Single swaps in a minibinder against ThiS

The target is the bacterial thiamine biosynthesis protein ThiS: MELIINGEAHEYLKPLTVQELLQQLNLNAERVIVEINRTILSPTGHNETELKQGDTIELVQFVGGG

The starting design is an 81-residue minibinder: DGPVRIRITIKAEDPDVRRGLDQLANLLRRAAKTDGAPERIERLVFYVASVLRERLGLRVEPEVVVDGDRATVKIPVSPAQ

Structure prediction before any mutation:
């Protein structure tokens, strides 16, 4: 499965939810902004949103939210 | 409702906040090249502002001005009082 993340192609061996992607990237859902295919996704949707081949994801991380 | 030329001004003293806002600026520049750019830029800027206020306790007064095919985005961030 290919995803376009922050303008760059990434390859994954299996389907992922948004939450699973964030975990693989070591990102905290409370400190990251997620937009999927031009739609902003709040943290409540991370576990329910499945990523599909060719999805475009934009991630913005704020460190120090801890 | 199409692509725009974007100018982005960020003021943030905290380097971690500044780094995150630089990531947002890069996203906004990609968004500026797409159809529906003005609405997408507004949604992203004001959503990020709400996150900075609610999660980091910062004072954020963003401005987004769209004039024809040009957009100006200002994101002044300061510590909350």
């Amino acid at each position: 499965m290919e995803l376009i993340i922050n303008g760059e192609a990434h390859e994954y061996l299996k389907p992922l939810t948004v939450q699973e992607l964030l975990q693989q990237l070591n990102l905290n859902a409370e400190r990251v902004i997620v937009e999927i295919n031009r739609t902003i996704l709040s943290p409540t949707g991370h576990n329910e949103t499945e990523l599909k081949q060719g999805d475009t994801i934009e991630l913005v991380q704020f460190v120090g939210g801890g | 409702d199409g692509p725009v030329r974007i100018r982005i001004t960020i003021k943030a003293e905290d380097p971690d906040v500044r780094r995150g806002l630089d990531q947002l600026a890069n996203l906004l520049r990609r968004a500026a090249k797409t159809d529906g750019a003005p609405e997408r830029i507004e949604r992203l800027v004001f959503y990020v502002a709400s996150v900075l206020r609610e999660r980091l306790g910062l004072r954020v007064e963003p401005e987004v001005v769209v004039d024809g095919d040009r957009a100006t985005v200002k994101i002044p961030v300061s510590p909350a009082q």

The site centers on the ThiS strands bearing Ile33, Glu35 and Glu58 through Gln61, with loop residues such as Asn6, Arg38, Ile40, Phe62 and Val63 around them. The binder lays two helices across this surface. All structures and outcomes here come from computational prediction, and no binding has been measured. Each mutant is made from, and compared with, the baseline, meaning the best design so far.

1. V48T puts a hydroxyl in place of a methyl in binder helix 2, where Val48 rests against target Ile33 and Phe62. Versus the baseline, V48T is predicted to bind better, and it is carried forward. Thr48 keeps both partners, while binder Arg55 now packs against target Glu30 and binder Leu56 against target Arg31. Threonine has nearly the shape of valine, so the benefit may come from a small shift in how the helix sits.

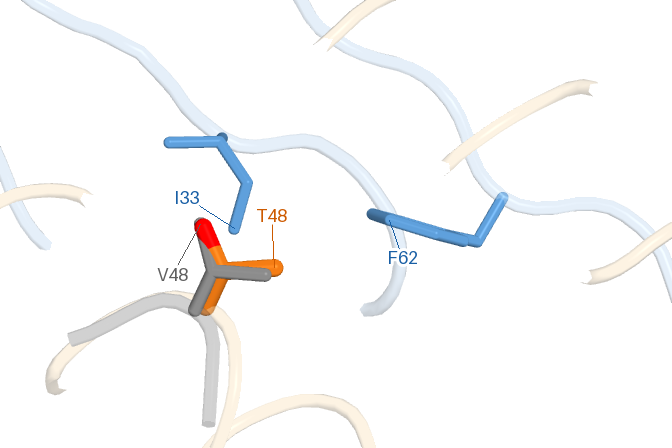
V48T beside target Ile33 and Phe62, with the old side chain in gray, the new one in orange and target residues in blue. In every panel, a dashed line is a polar contact in that particular model; the description keeps to bonds found in a majority of the models.

2. L27V shortens a side chain in binder helix 1 that lies against target Glu58. Modelled engagement of the target intensifies, and this mutant becomes the baseline. Val27 still meets Glu58, binder Arg30 adds packing against that same glutamate, and binder Leu24 reaches target Val60. The smaller residue probably lets its neighbors settle closer to the target strand.

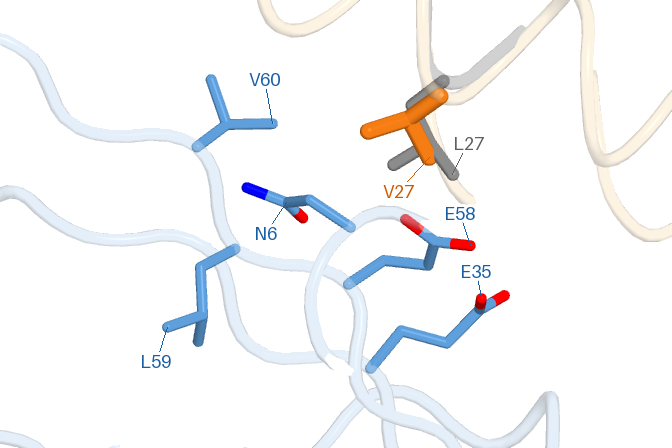
L27V with target Asn6, Glu35, Glu58, Leu59 and Val60.

3. Q23N trims one methylene from binder Gln23, which hydrogen-bonds from helix 1 to the backbone of target Gln61. I'd call Q23N neutral for predicted binding, so the baseline stands. Asn23 loses the bond and only grazes target Val60, while binder Leu56 picks up target Gly64 and Gly65. Either the bond contributes little or the added packing makes up for it.

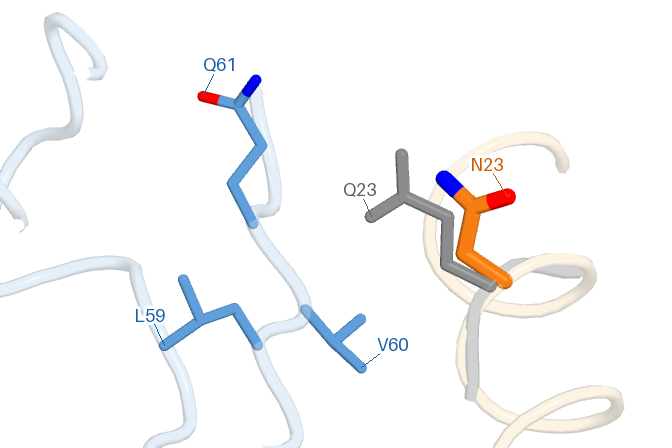
Q23N near target Leu59, Val60 and Gln61.

4. R30Y replaces binder Arg30 in helix 1. The arginine forms a salt bridge with target Glu58, hydrogen-bonds to the backbone of target Asn6, and lies against both residues and Gly7. Benchmarked against the baseline, the mutant ranks far lower for predicted binding and is dropped. Tyr30 retains only a glancing contact with Glu58. A rigid, neutral ring apparently cannot stand in for a flexible cation that reaches both a carboxylate and a loop backbone.

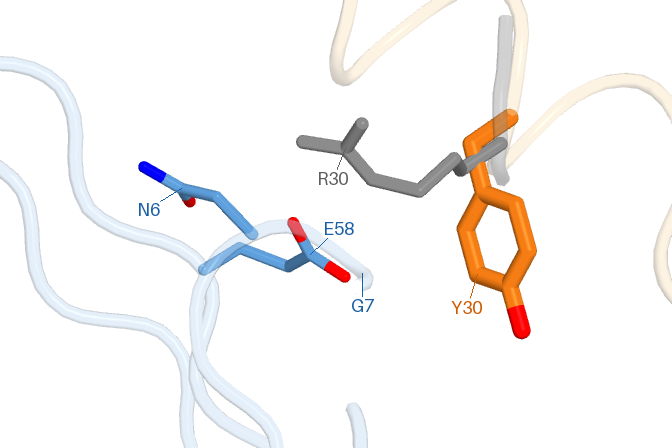
R30Y with target Asn6, Gly7 and Glu58.

5. D1S removes the acidic side chain at the binder's N-terminus, a loop position with no stable contact to ThiS. Status of D1S: computed affinity improves over the baseline, and the swap is kept. Ser1 makes no lasting contact either, so the interface contacts do not explain the gain.

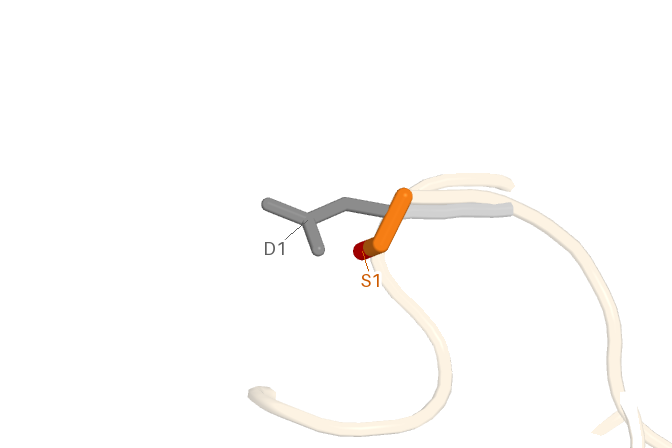
D1S, with no target residue close enough to be drawn.

6. V27A cuts binder Val27, which touches target Glu58, down to a methyl group. Per the model, V27A probably leaves recognition of the target intact, and the baseline keeps valine. Ala27 still reaches Glu58, and packing appears between binder Gln23 and target Val60 and between binder Arg40 and target Glu35. A small side chain seems to be enough here, with no further reward for going below valine.

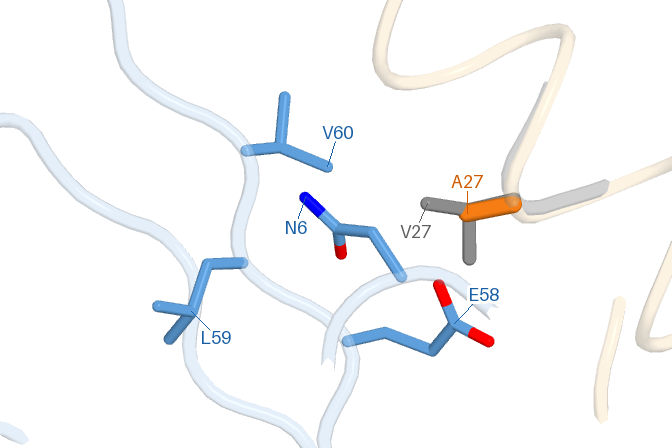
V27A among target Asn6, Glu58, Leu59 and Val60.

7. G20K adds a long, charged side chain to binder helix 1, where Gly20 only brushes target Val60, Gln61 and Phe62. Versus the baseline, G20K is predicted to bind far worse, and glycine stays. Lys20 lies against target Phe62 and Val63, but binder Asp16, Leu21 and Leu24 lose their respective contacts with target Val63, Phe62 and Val60. New contacts from binder Val51 and Arg55 do not compensate. Glycine likely permits a close approach of the helix that lysine obstructs.

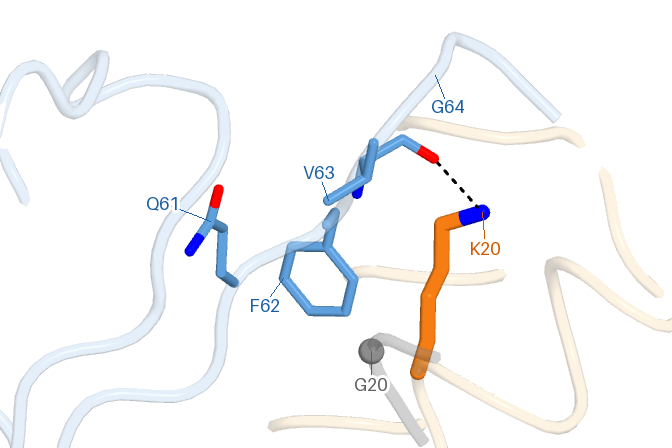
G20K beside target Gln61, Phe62, Val63 and Gly64.

8. T34E places a carboxylate in the binder loop between the helices, where Thr34 leans on target Arg38. I'd call this swap neutral for modelled binding, and it is not carried forward. Glu34 forms a salt bridge with Arg38 and binder Gln23 gains contact with target Val60, but binder Arg30 loses its packing against target Glu58. These changes may cancel, and an ion pair often barely repays the cost of taking water away from its charges.

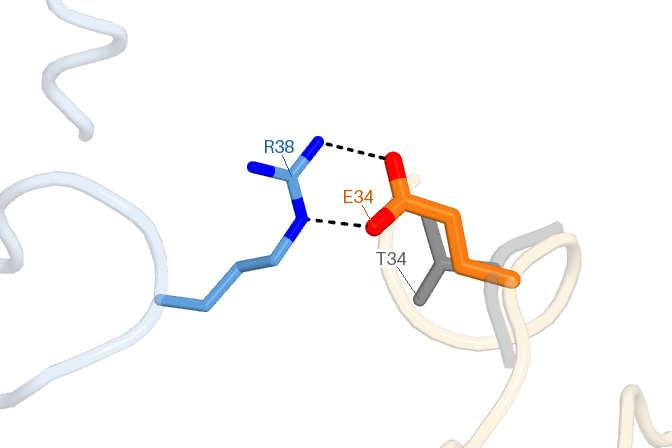
T34E next to target Arg38.

9. T48L puts a larger, purely hydrophobic residue where binder Thr48 meets target Ile33 and Phe62. Benchmarked against the baseline, the mutant ranks lower for computed binding and is set aside. Leu48 touches the same pair, but binder Leu56 comes away from target Arg31, a contact that arrived with threonine. The extra bulk may disturb the seating of helix 2, even though the partners are hydrophobic.

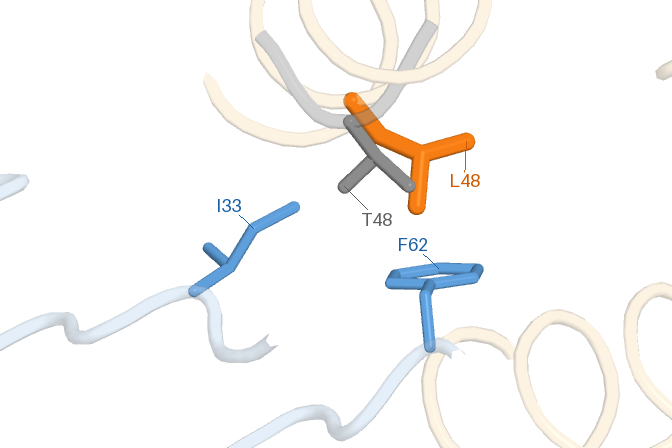
T48L with target Ile33 and Phe62.

10. T48S keeps the hydroxyl of binder Thr48 and removes its methyl, again opposite target Ile33 and Phe62. Predicted engagement of the target persists essentially unchanged, so threonine stays. Ser48 holds both contacts, binder Asp14 bonds to the backbone of target Gly65, and binder Val51 and Arg55 gain contacts with target Arg31. Across valine, leucine, threonine and serine, the position appears to prefer a compact residue with a hydroxyl, although no hydrogen bond from that hydroxyl to ThiS is seen.

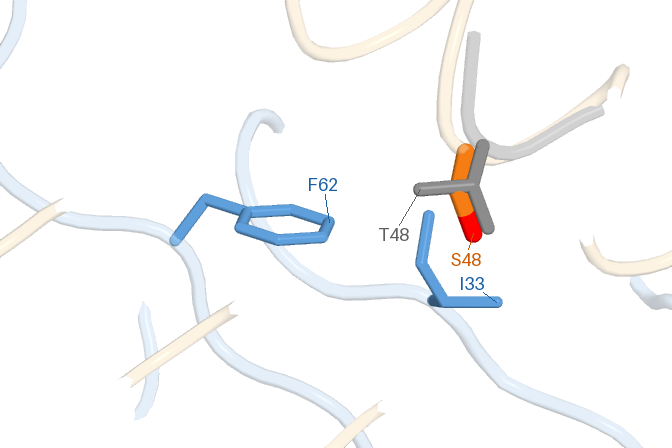
T48S with target Ile33 and Phe62.

11. R40W replaces binder Arg40 in helix 2, which forms a salt bridge with target Glu35 while lying against the like-charged target Arg38. Status of R40W: predicted affinity is greatly diminished versus the baseline, and arginine stays. Trp40 touches both residues and hydrogen-bonds to Glu35, but the salt bridge is gone. Packing is also lost between binder Arg30 and target Glu58 and between binder Leu44 and target Glu35. Losing the ion pair and fitting in a broad ring probably cost more than any relief from charge repulsion.

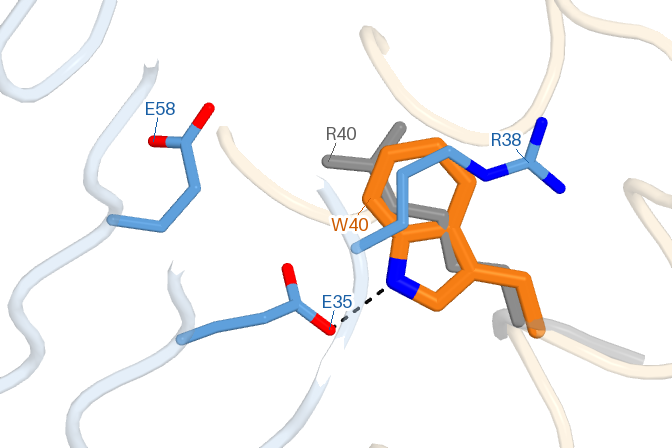
R40W near target Glu35, Arg38 and Glu58.

12. L52Q introduces an amide into binder helix 2, where Leu52 sits against the ring of target Phe62. Per the model, L52Q probably impairs recognition of the target, and it is dropped. Gln52 still contacts Phe62, but binder Leu56 loses target Arg31. A polar amide is likely a poorer partner for the aromatic ring than leucine's hydrocarbon, despite their similar size.

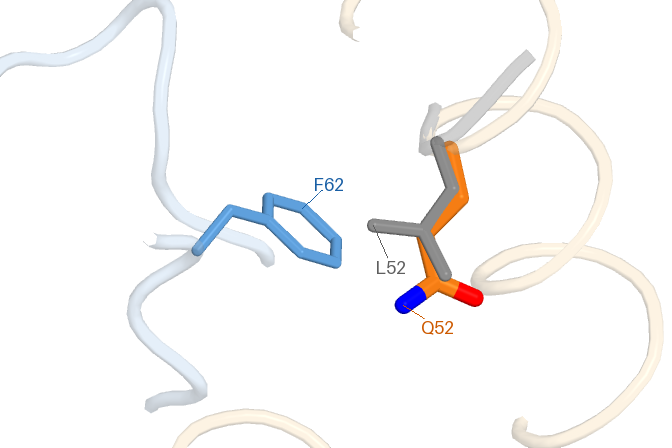
L52Q beside target Phe62.

13. A12V enlarges binder Ala12, a loop residue with no persistent contact to the target. I'd call A12V neutral for expected binding, and the baseline is unchanged. Val12 also stays out of the interface, which fits the lack of an effect.

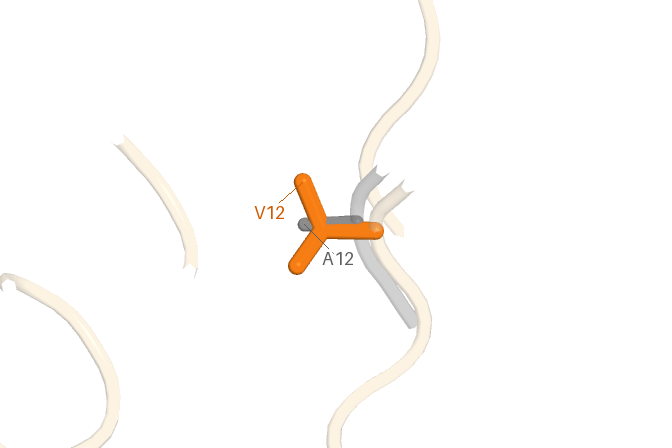
A12V, with no target residue near enough to show.

14. L44T puts a shorter, more polar residue in binder helix 2, where Leu44 packs against target Glu35 and Ile40. Benchmarked against the baseline, the mutant ranks far lower for predicted binding, so leucine stays. Thr44 hardly reaches either partner. Leucine's length and nonpolar tip seem necessary to fill the space between the helix and this part of the target.

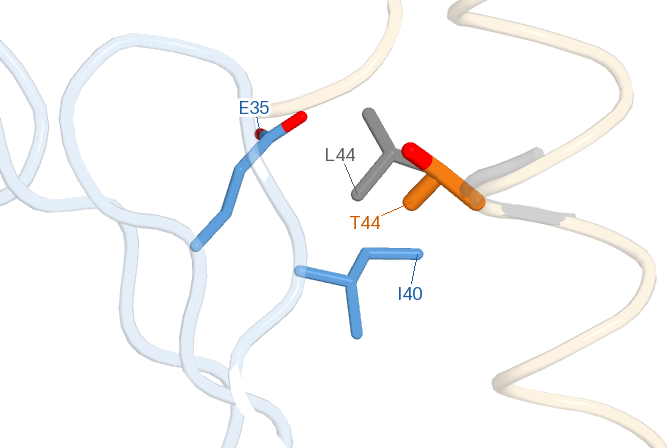
L44T with target Glu35 and Ile40.

15. V51I adds one carbon to binder Val51, which contacts target Ile33 from helix 2. Status of V51I: computed affinity is retained at about the baseline level, and valine stays. Ile51 meets the same residue and gains no new partner. There appears to be room for the added carbon but little for it to do.

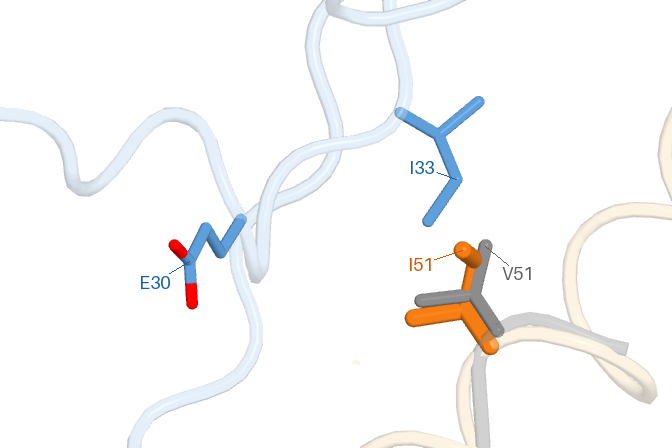
V51I near target Glu30 and Ile33.

16. R30Q substitutes a neutral, flexible amide for binder Arg30, the partner of target Asn6, Gly7 and Glu58. Per the model, R30Q probably weakens recognition of the target, and it is not kept. Gln30 holds no stable contact with ThiS. Both glutamine and tyrosine fall short, which suggests that arginine's charge and reach matter together. The contacts do not show why glutamine costs less than tyrosine.

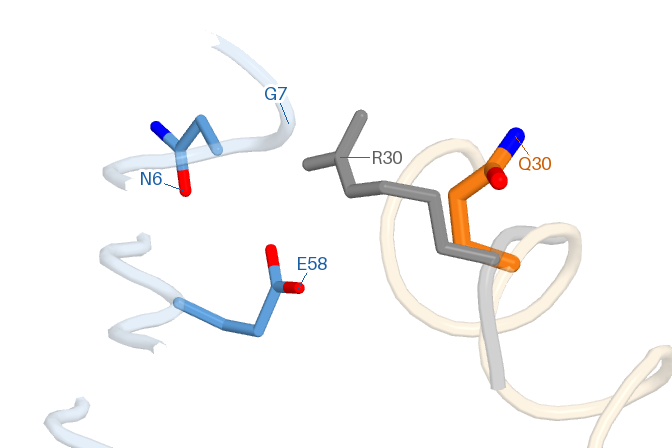
R30Q with target Asn6, Gly7 and Glu58.

17. V27R places a long cation where binder Val27 rests on the acidic target Glu58. Versus the baseline, V27R is expected to bind far worse, and it is discarded. Arg27 keeps that contact and forms a salt bridge with target Glu35. However, binder Leu24 leaves target Val60, and binder Arg30 loses both its hydrogen bond and its packing with target Asn6. The large side chain probably props helix 1 away from the target, outweighing the new ion pair.

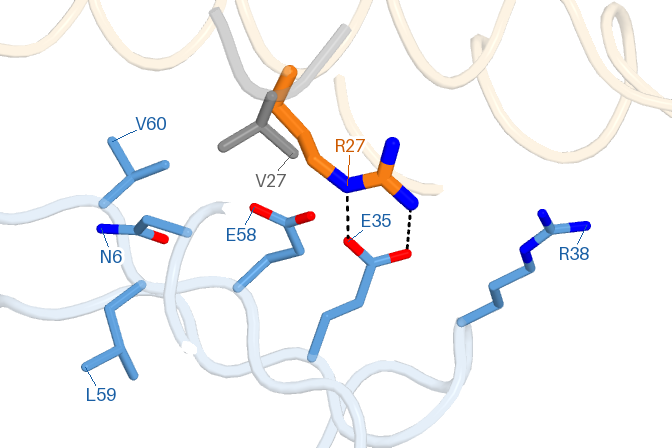
V27R among target Asn6, Glu35, Arg38, Glu58, Leu59 and Val60.

18. V27K puts a slimmer cation in place of binder Val27, again facing target Glu58. Modelled engagement of the target wanes sharply, and valine stays. Lys27 touches target Glu35 and Glu58 and bonds to the Glu58 backbone, while binder Asp14 and Gln23 each gain a contact. Yet the hydrogen bonds from binder Gln23 and Arg30 to the target backbone break, and binder Leu24 again loses target Val60. With alanine and valine ahead of leucine, arginine and lysine, small size seems to be what counts at this position.

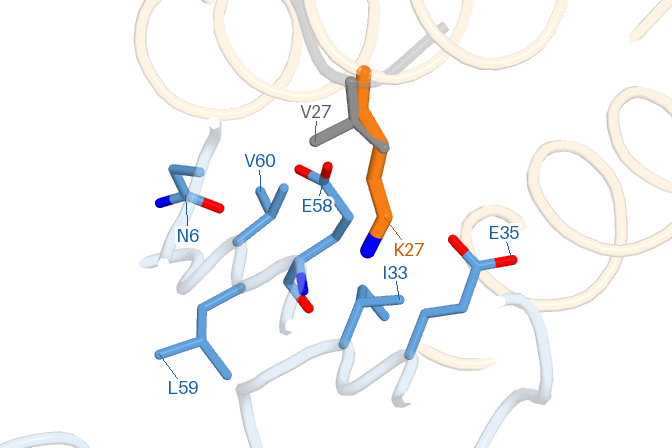
V27K among target Asn6, Ile33, Glu35, Glu58, Leu59 and Val60.

The best design overall carries V48T, L27V and D1S: SGPVRIRITIKAEDPDVRRGLDQLANVLRRAAKTDGAPERIERLVFYTASVLRERLGLRVEPEVVVDGDRATVKIPVSPAQ

It ranks far above the starting design for predicted binding, and its interface is modelled with confidence.

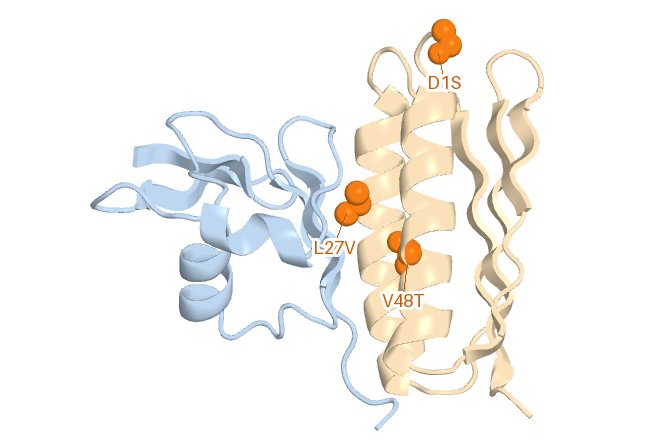
The final complex, with ThiS in pale blue, the binder in pale orange and the side chains that differ from the start as orange spheres.

Against ThiS, the predictions favor two arginines facing the acidic strand residues: binder Arg30 for target Glu58 and the Asn6 backbone, and binder Arg40 for target Glu35. They also favor leucine at binder position 44, against target Glu35 and Ile40, and at position 52, against target Phe62. The neutral replacements tried for the arginines and the polar ones tried for the leucines all lower computed binding.

Around these anchors, the predictions favor small binder side chains that let the helices lie close: glycine at 20, valine or alanine at 27, and threonine or serine at 48. Binder positions 12, 23, 34 and 51 each tolerate the swap tried, and serine is preferred to aspartate at position 1 for no evident structural reason. The main thing to avoid, besides giving up an anchor, is bulk at the close-fitting positions. Long cations at 20 or 27 make contacts of their own, but they displace those of their neighbors and sharply reduce predicted binding.